# Designing a minibinder for a halobacterial UspA domain

A proline just ahead of a β-strand sits at the heart of this site on the target, a UspA domain protein from Halobacteria. All structures and binding changes here are computed, and none has been checked by measurement.

Target sequence: MAFHVLVPMNDSVMATKALEFALETYTDAEFTVLNVIGVPSWYMGSATGLVLSGDLPETARSQAESVFEAAREVASKHDIEITTIIDVGNPSRAITKRATDFDIVVIGGHERELSSRLLIGNVAATVTRQSPVPVTVVG

Starting binder: SNGFPIISVPRYDPAEIKEVLRKLIEGGVPFILIILQLGAVIRYDPDDPELTLDEIMRRLRIAAREWEARQ

The predicted pose of the binder on its target:
Amino acid sequence: MAFHVLVPMNDSVMATKALEFALETYTDAEFTVLNVIGVPSWYMGSATGLVLSGDLPETARSQAESVFEAAREVASKHDIEITTIIDVGNPSRAITKRATDFDIVVIGGHERELSSRLLIGNVAATVTRQSPVPVTVVG
Amino acid sequence: SNGFPIISVPRYDPAEIKEVLRKLIEGGVPFILIILQLGAVIRYDPDDPELTLDEIMRRLRIAAREWEARQ
Repeated sequence: MAFHVLVPMNDSVMATKALEFALETYTDAEFTVLNVIGVPSWYMGSATGLVLSGDLPETARSQAESVFEAAREVASKHDIEITTIIDVGNPSRAITKRATDFDIVVIGGHERELSSRLLIGNVAATVTRQSPVPVTVVG
Repeated sequence: SNGFPIISVPRYDPAEIKEVLRKLIEGGVPFILIILQLGAVIRYDPDDPELTLDEIMRRLRIAAREWEARQ
């Protein structure tokens, strides 16, 4: 049976490093990159606010496609094709819900240039505590 | 400084843990393993030749027995 790895990604350096770690570590695995388009919780029941800002839906889609293009470039260095998924909503909840279909989650921690000490970001910490499957936090 | 990967596993399941760790240990990747159910923490040092996958699993079995005794 194939080993399935979920890699949640945004456009951060640590997300790219998490994907590289996953590809180098689990060479025979299948990889899915997940981008979660976050909206404030007070907007979650309606897309109307996003549409009223004009290009907001197209901007969010463009950013997700940019993340996936970067992910494919990283994966191509390892001769690996990845699957990509977009969700809308709270990142921690979307990731933990999807995690049930995977063997492991590999997720980036926090940006180190913001502090001389590494702090795990709120999403990574929540996913680590709530995931039904193992979680590796990179960086 | 670069932090070691932190691997958090929700439950003590020897088969699941072996599968997650095998590639990391074969690749010589340092990590910190946390088994949330047991409150067990293991730091893997690839430069320690006695710290094999089998030895890690032996230590986790001991931790699991101690956890059961406290329940």

That proline is target P134. The binder's first strand forms backbone hydrogen bonds with target V135 and V137, while its first helix lies across target F3, F21, T25, Y26 and I104. Each mutant is made from the best design so far and compared with it, and substitutions always refer to the binder.

## The loops

What does R11M + L36F, a pair of loop substitutions, do?

Result: Computed binding goes down sharply. Binder R11 had hydrogen-bonded to the backbone of target P132, and L36 had grazed target T128. Methionine's side chain cannot donate that bond, but the mutant cannot be placed reliably, so the cause is uncertain.

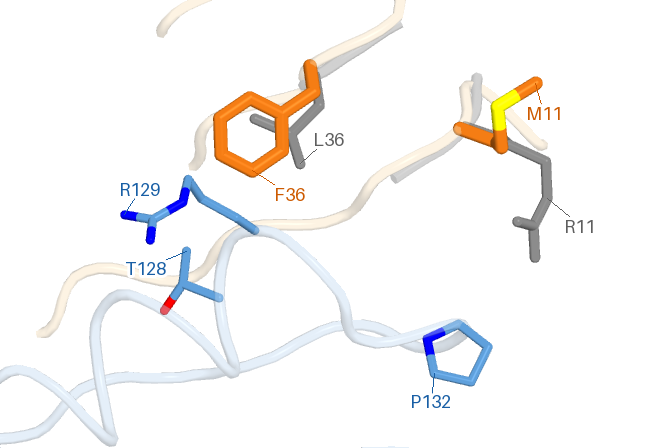
R11M + L36F overlaid on the earlier pose, with old side chains gray, new ones orange and target T128, R129 and P132 blue. Here and below, any dashes link polar atoms that lie close in one sampled model; the text goes by what most predictions agree on, which may be fewer bonds.

## Along the helix

How does G27R, at the helix's far end, fare?

Result: Predicted affinity increases, and G27R is kept. Glycine had no lasting contact, whereas arginine rests against target E24 and T25, forming a salt bridge with the first and a hydrogen bond with the second. Its length and positive charge probably suit this polar rim.

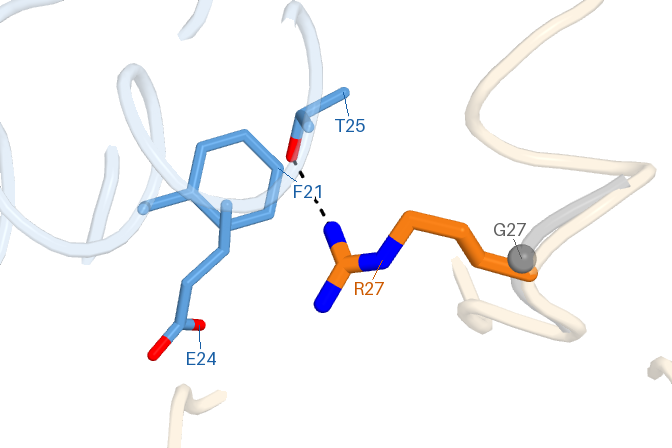
G27R with target F21, E24 and T25.

What about K23L, one turn earlier?

Result: The modelled interaction gets weaker. Leucine touches target Y26 where lysine touched T25, and binder R27 loses its salt bridge and hydrogen bond. A shorter, uncharged side chain may support the neighboring polar contacts less well.

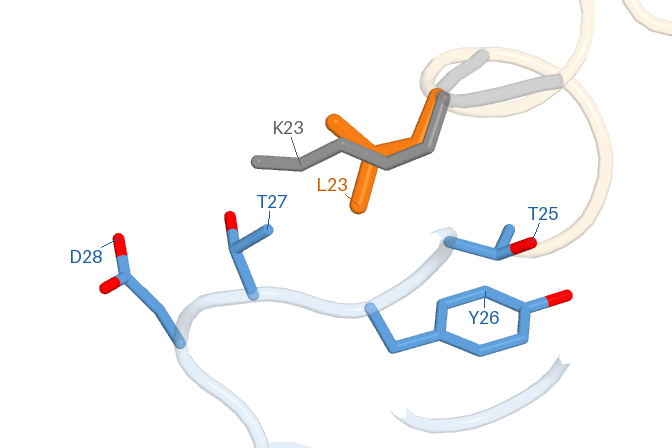
K23L beside target T25 and Y26.

What happens with two aromatic rings in mid-helix, E19F + V20Y?

Result: The pair is predicted to impair binding. Binder position 19 still meets target F3. Y20 hydrogen-bonds to the backbone of target D103 but gives up valine's contact with I104 and its backbone's bond to Y26, suggesting that the ring fits differently.

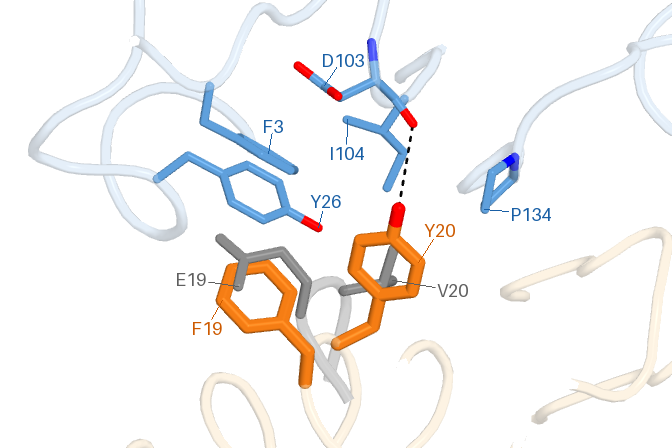
E19F + V20Y among target F3, Y26, D103 and I104.

How does the aliphatic pair E19V + V20M do?

Result: Computed binding goes down. V19 no longer holds against target F3, and M20 keeps target I104 and P134 but loses the bond to Y26. Either loss could be responsible.

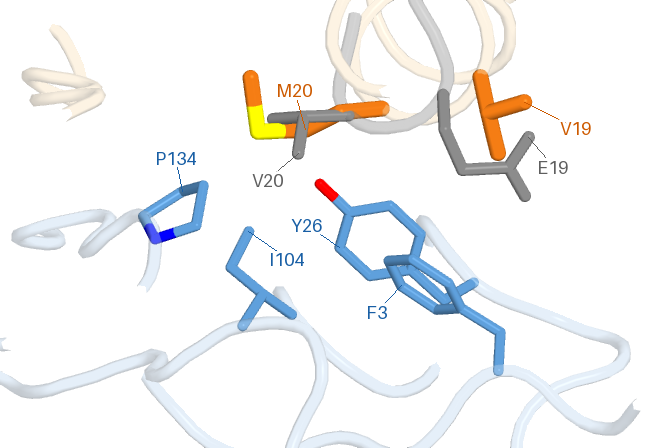
E19V + V20M with target F3, Y26, I104 and P134.

What follows from reversing a charge early in the helix with E16K?

Result: The modelled interaction gets stronger, and E16K is carried forward. Lysine still touches target P134 and adds a salt bridge with D103. Complementing that acidic residue apparently outweighs the loss of binder R11's bond to target P132.

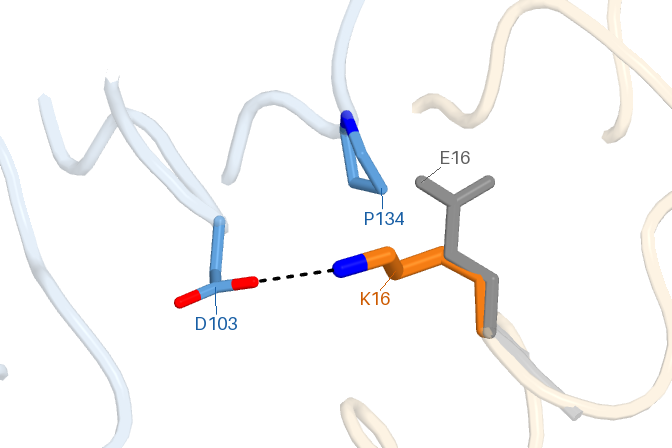
E16K near target D103 and P134.

## The strand and its surroundings

Do the polar loop substitutions G3N + L36T matter?

Result: Predicted affinity decreases greatly. Binder position 3 only brushes target G139 before and after, while position 36 loses its faint contact with target T128 and R129. The binder shifts, parting its P10 from target P134 and breaking V20's bond to target Y26. The local contacts do not explain the shift.

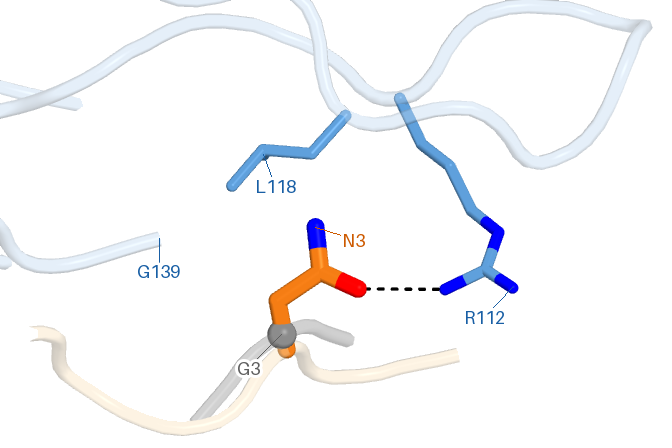
G3N with target R112, L118 and G139.

What does P10Y do, just past the strand?

Result: It is predicted to destabilize the complex severely. Proline had nestled against target P132, V133 and P134, and the mutant has no dependable docked position. A compact ring that restrains the backbone probably suits this loop better than bulky tyrosine.

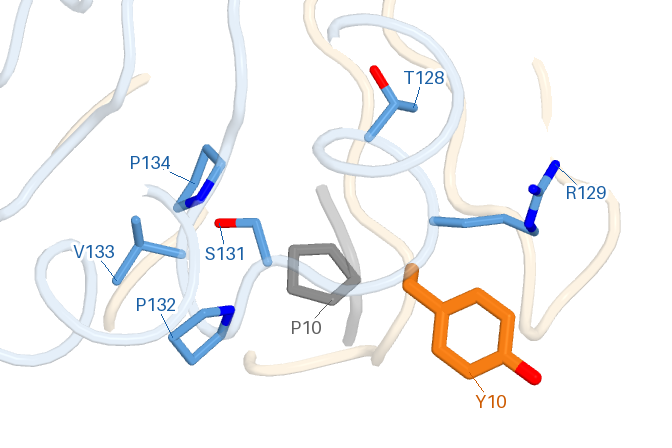
P10Y by target P132, V133 and P134.

How does S8T + L24P, changing both strand and helix, turn out?

Result: Computed binding goes up substantially, and both substitutions stay. T8 retains the backbone pairing with target V135 and, with an extra methyl group, now reaches T128. Position 24 trades target F21 for Y26 while keeping T25. Binder V20 also picks up target F3, and binder V29 settles against target F21. Proline often disrupts helices but may help seat this one, though neither substitution can be credited alone.

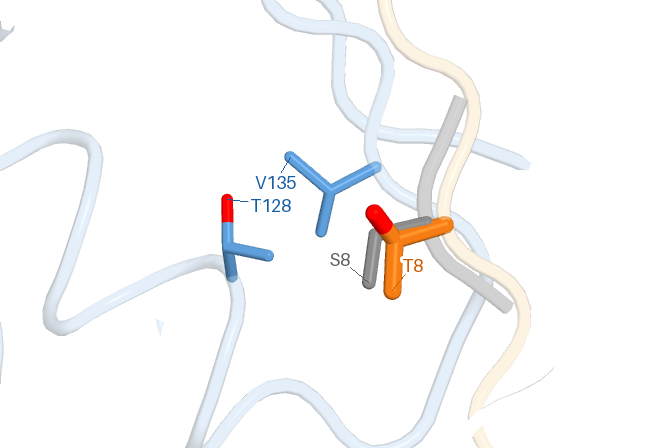
S8T with target T128 and V135.

What is the effect of V9M + P24A, also in strand and helix?

Result: The modelled interaction gets much weaker. M9 touches target P134 as valine did, but A24 loses target Y26 and only skims T25. Binder P10, V20 and R27 lose contacts too. This fits a seating role for the proline ring, although V9M may contribute.

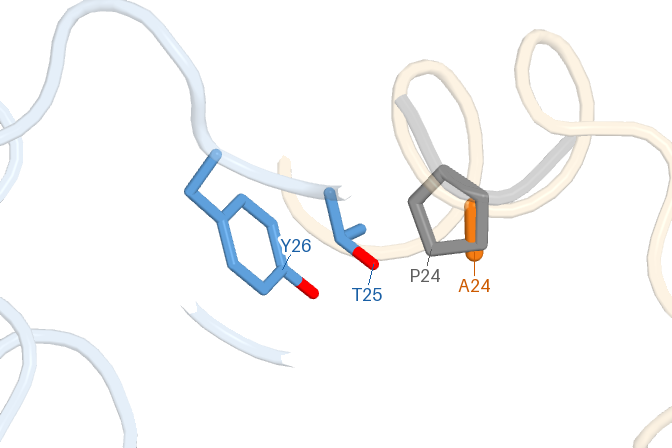
P24A facing target T25 and Y26.

## The hydrophobic patch and its rim

What comes of V20F + V29A, enlarging a helix residue and trimming one in the following loop?

Result: Predicted affinity decreases steeply. F20 keeps valine's partners, but A29 lets go of target F21, and binder K16 loses target D103 and P134. The ring may crowd the helix, alanine may leave F21 less covered, or both.

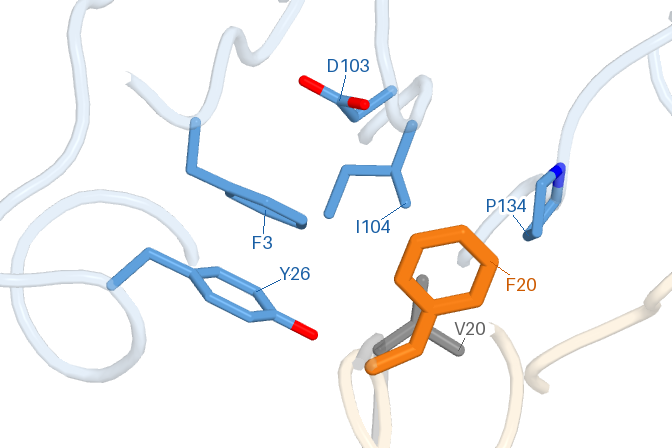
V20F amid target F3, Y26, I104 and P134.

What if E19I + V20E moves the negative charge one step along the helix?

Result: This is predicted to impair binding greatly. No trustworthy arrangement of the complex emerges. Binder E19 had touched target F3, and V20 had sat among F3, I104 and P134, a nonpolar patch where burying glutamate is probably costly.

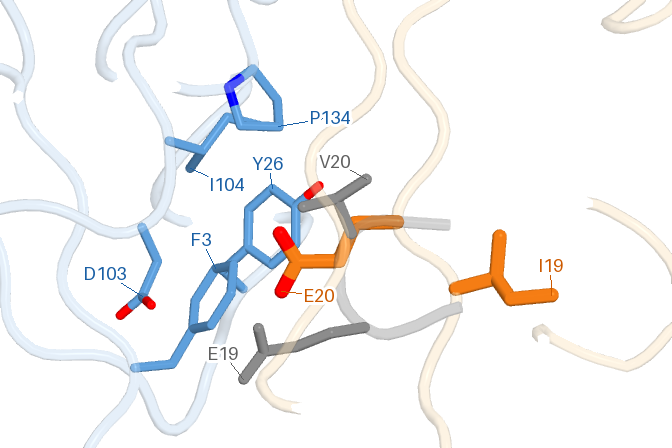
E19I + V20E overlaid on the earlier pose, near target F3, I104 and P134.

How does I6W + K23L, in strand and helix, compare?

Result: Computed binding goes down. W6 preserves the backbone bond to target V137, but its ring adds no contact. L23 keeps target Y26 and loses T25, while binder V20 loses target F3. Since K23L was unfavorable alone, tryptophan need not be to blame.

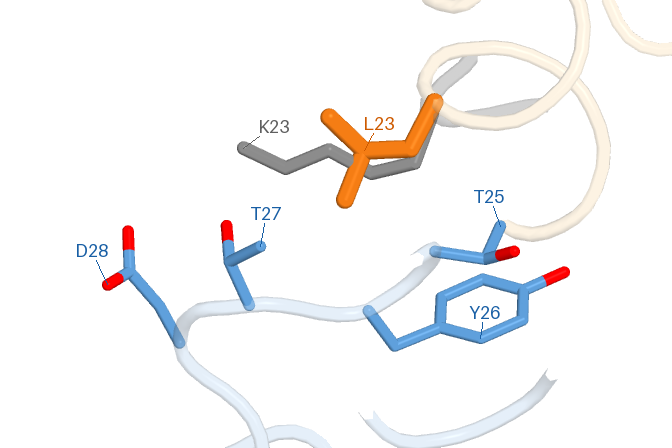
K23L alongside target T25, Y26 and D28.

What do the helix substitutions E19P + K23R bring?

Result: They are predicted to stabilize the complex, and both are kept. R23 holds target T25 and Y26 and adds a salt bridge with D28. P19 still meets target F3 and removes a negative charge from beside D103. Together these changes seem to outweigh binder K16's lost contacts with target D103 and P134.

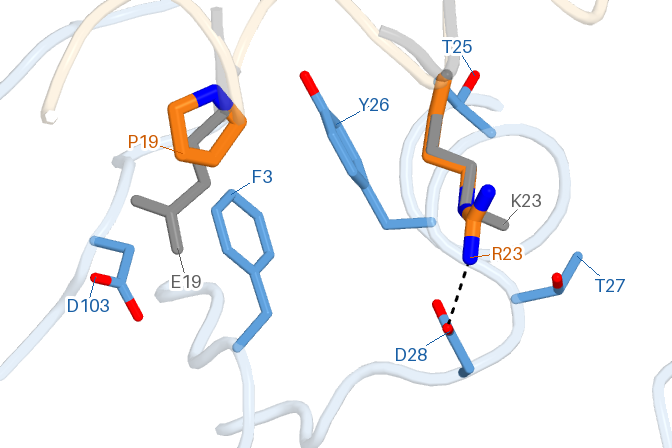
E19P + K23R with target F3, Y26, D28 and D103.

## The flanks

What happens with F4M, in the loop before the strand?

Result: Predicted affinity is essentially unchanged, so the binder keeps F4. Either side chain merely grazes target V137, probably leaving little to gain or lose.

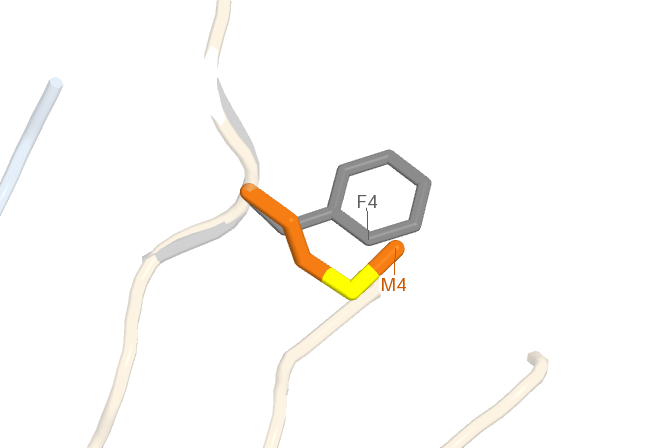
F4M, with no target residue near enough to draw.

And P24S + V29E, which makes the helix and the next loop more polar?

Result: The modelled interaction gets far weaker. Serine replaces proline's packing against target T25 and Y26 with a glancing touch on Y26, and E29 leaves target F21. Binder R23 gains target F3, but binder P10, P19 and V20 lose contacts. Small nonpolar side chains probably fit these aromatic surroundings better.

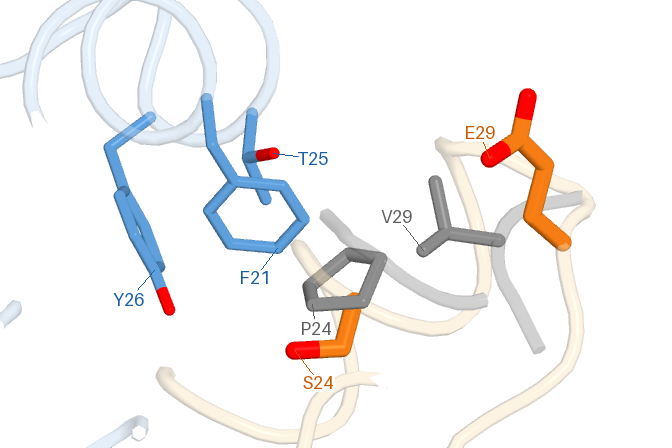
P24S + V29E opposite target F21, T25 and Y26.

## The whole interface

The best design overall carries S8T + E16K + E19P + K23R + L24P + G27R, and its predicted binding is much stronger than the starting binder's.

Final sequence: SNGFPIITVPRYDPAKIKPVLRRPIERGVPFILIILQLGAVIRYDPDDPELTLDEIMRRLRIAAREWEARQ

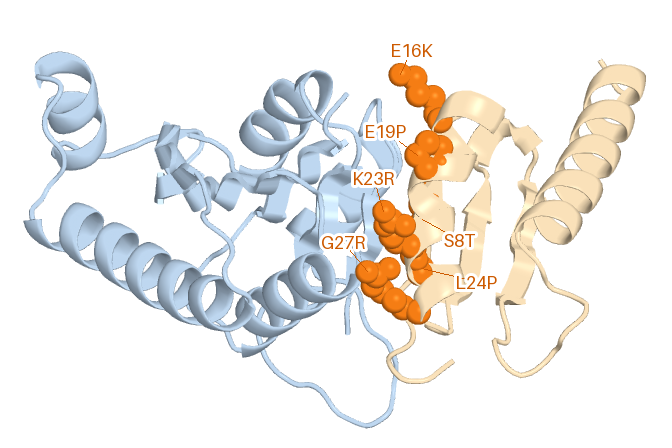
The final complex, with the target pale blue, the binder pale orange and the substituted side chains as orange spheres.

The predictions favor a binder strand whose backbone pairs with target V137 and V135 at positions 6 and 8, with T8 touching target T128 and compact V9 and P10 against target P134. In the helix, they favor valine at 20 for the patch of target F3, I104 and P134, flanked by prolines at 19 and 24, with binder V29 covering target F21. Evidence for all of these side chains except P10 comes from paired substitutions.

Around the acidic rim, the predictions favor long, positive side chains: binder R23 toward target D28, R27 toward E24, and K16 toward D103, although only R23 retains its salt bridge in the final model. They argue against a bulky ring at 10, larger or charged residues at 20, leucine at 23, and substitutions that give up the nonpolar packing at 24 and 29.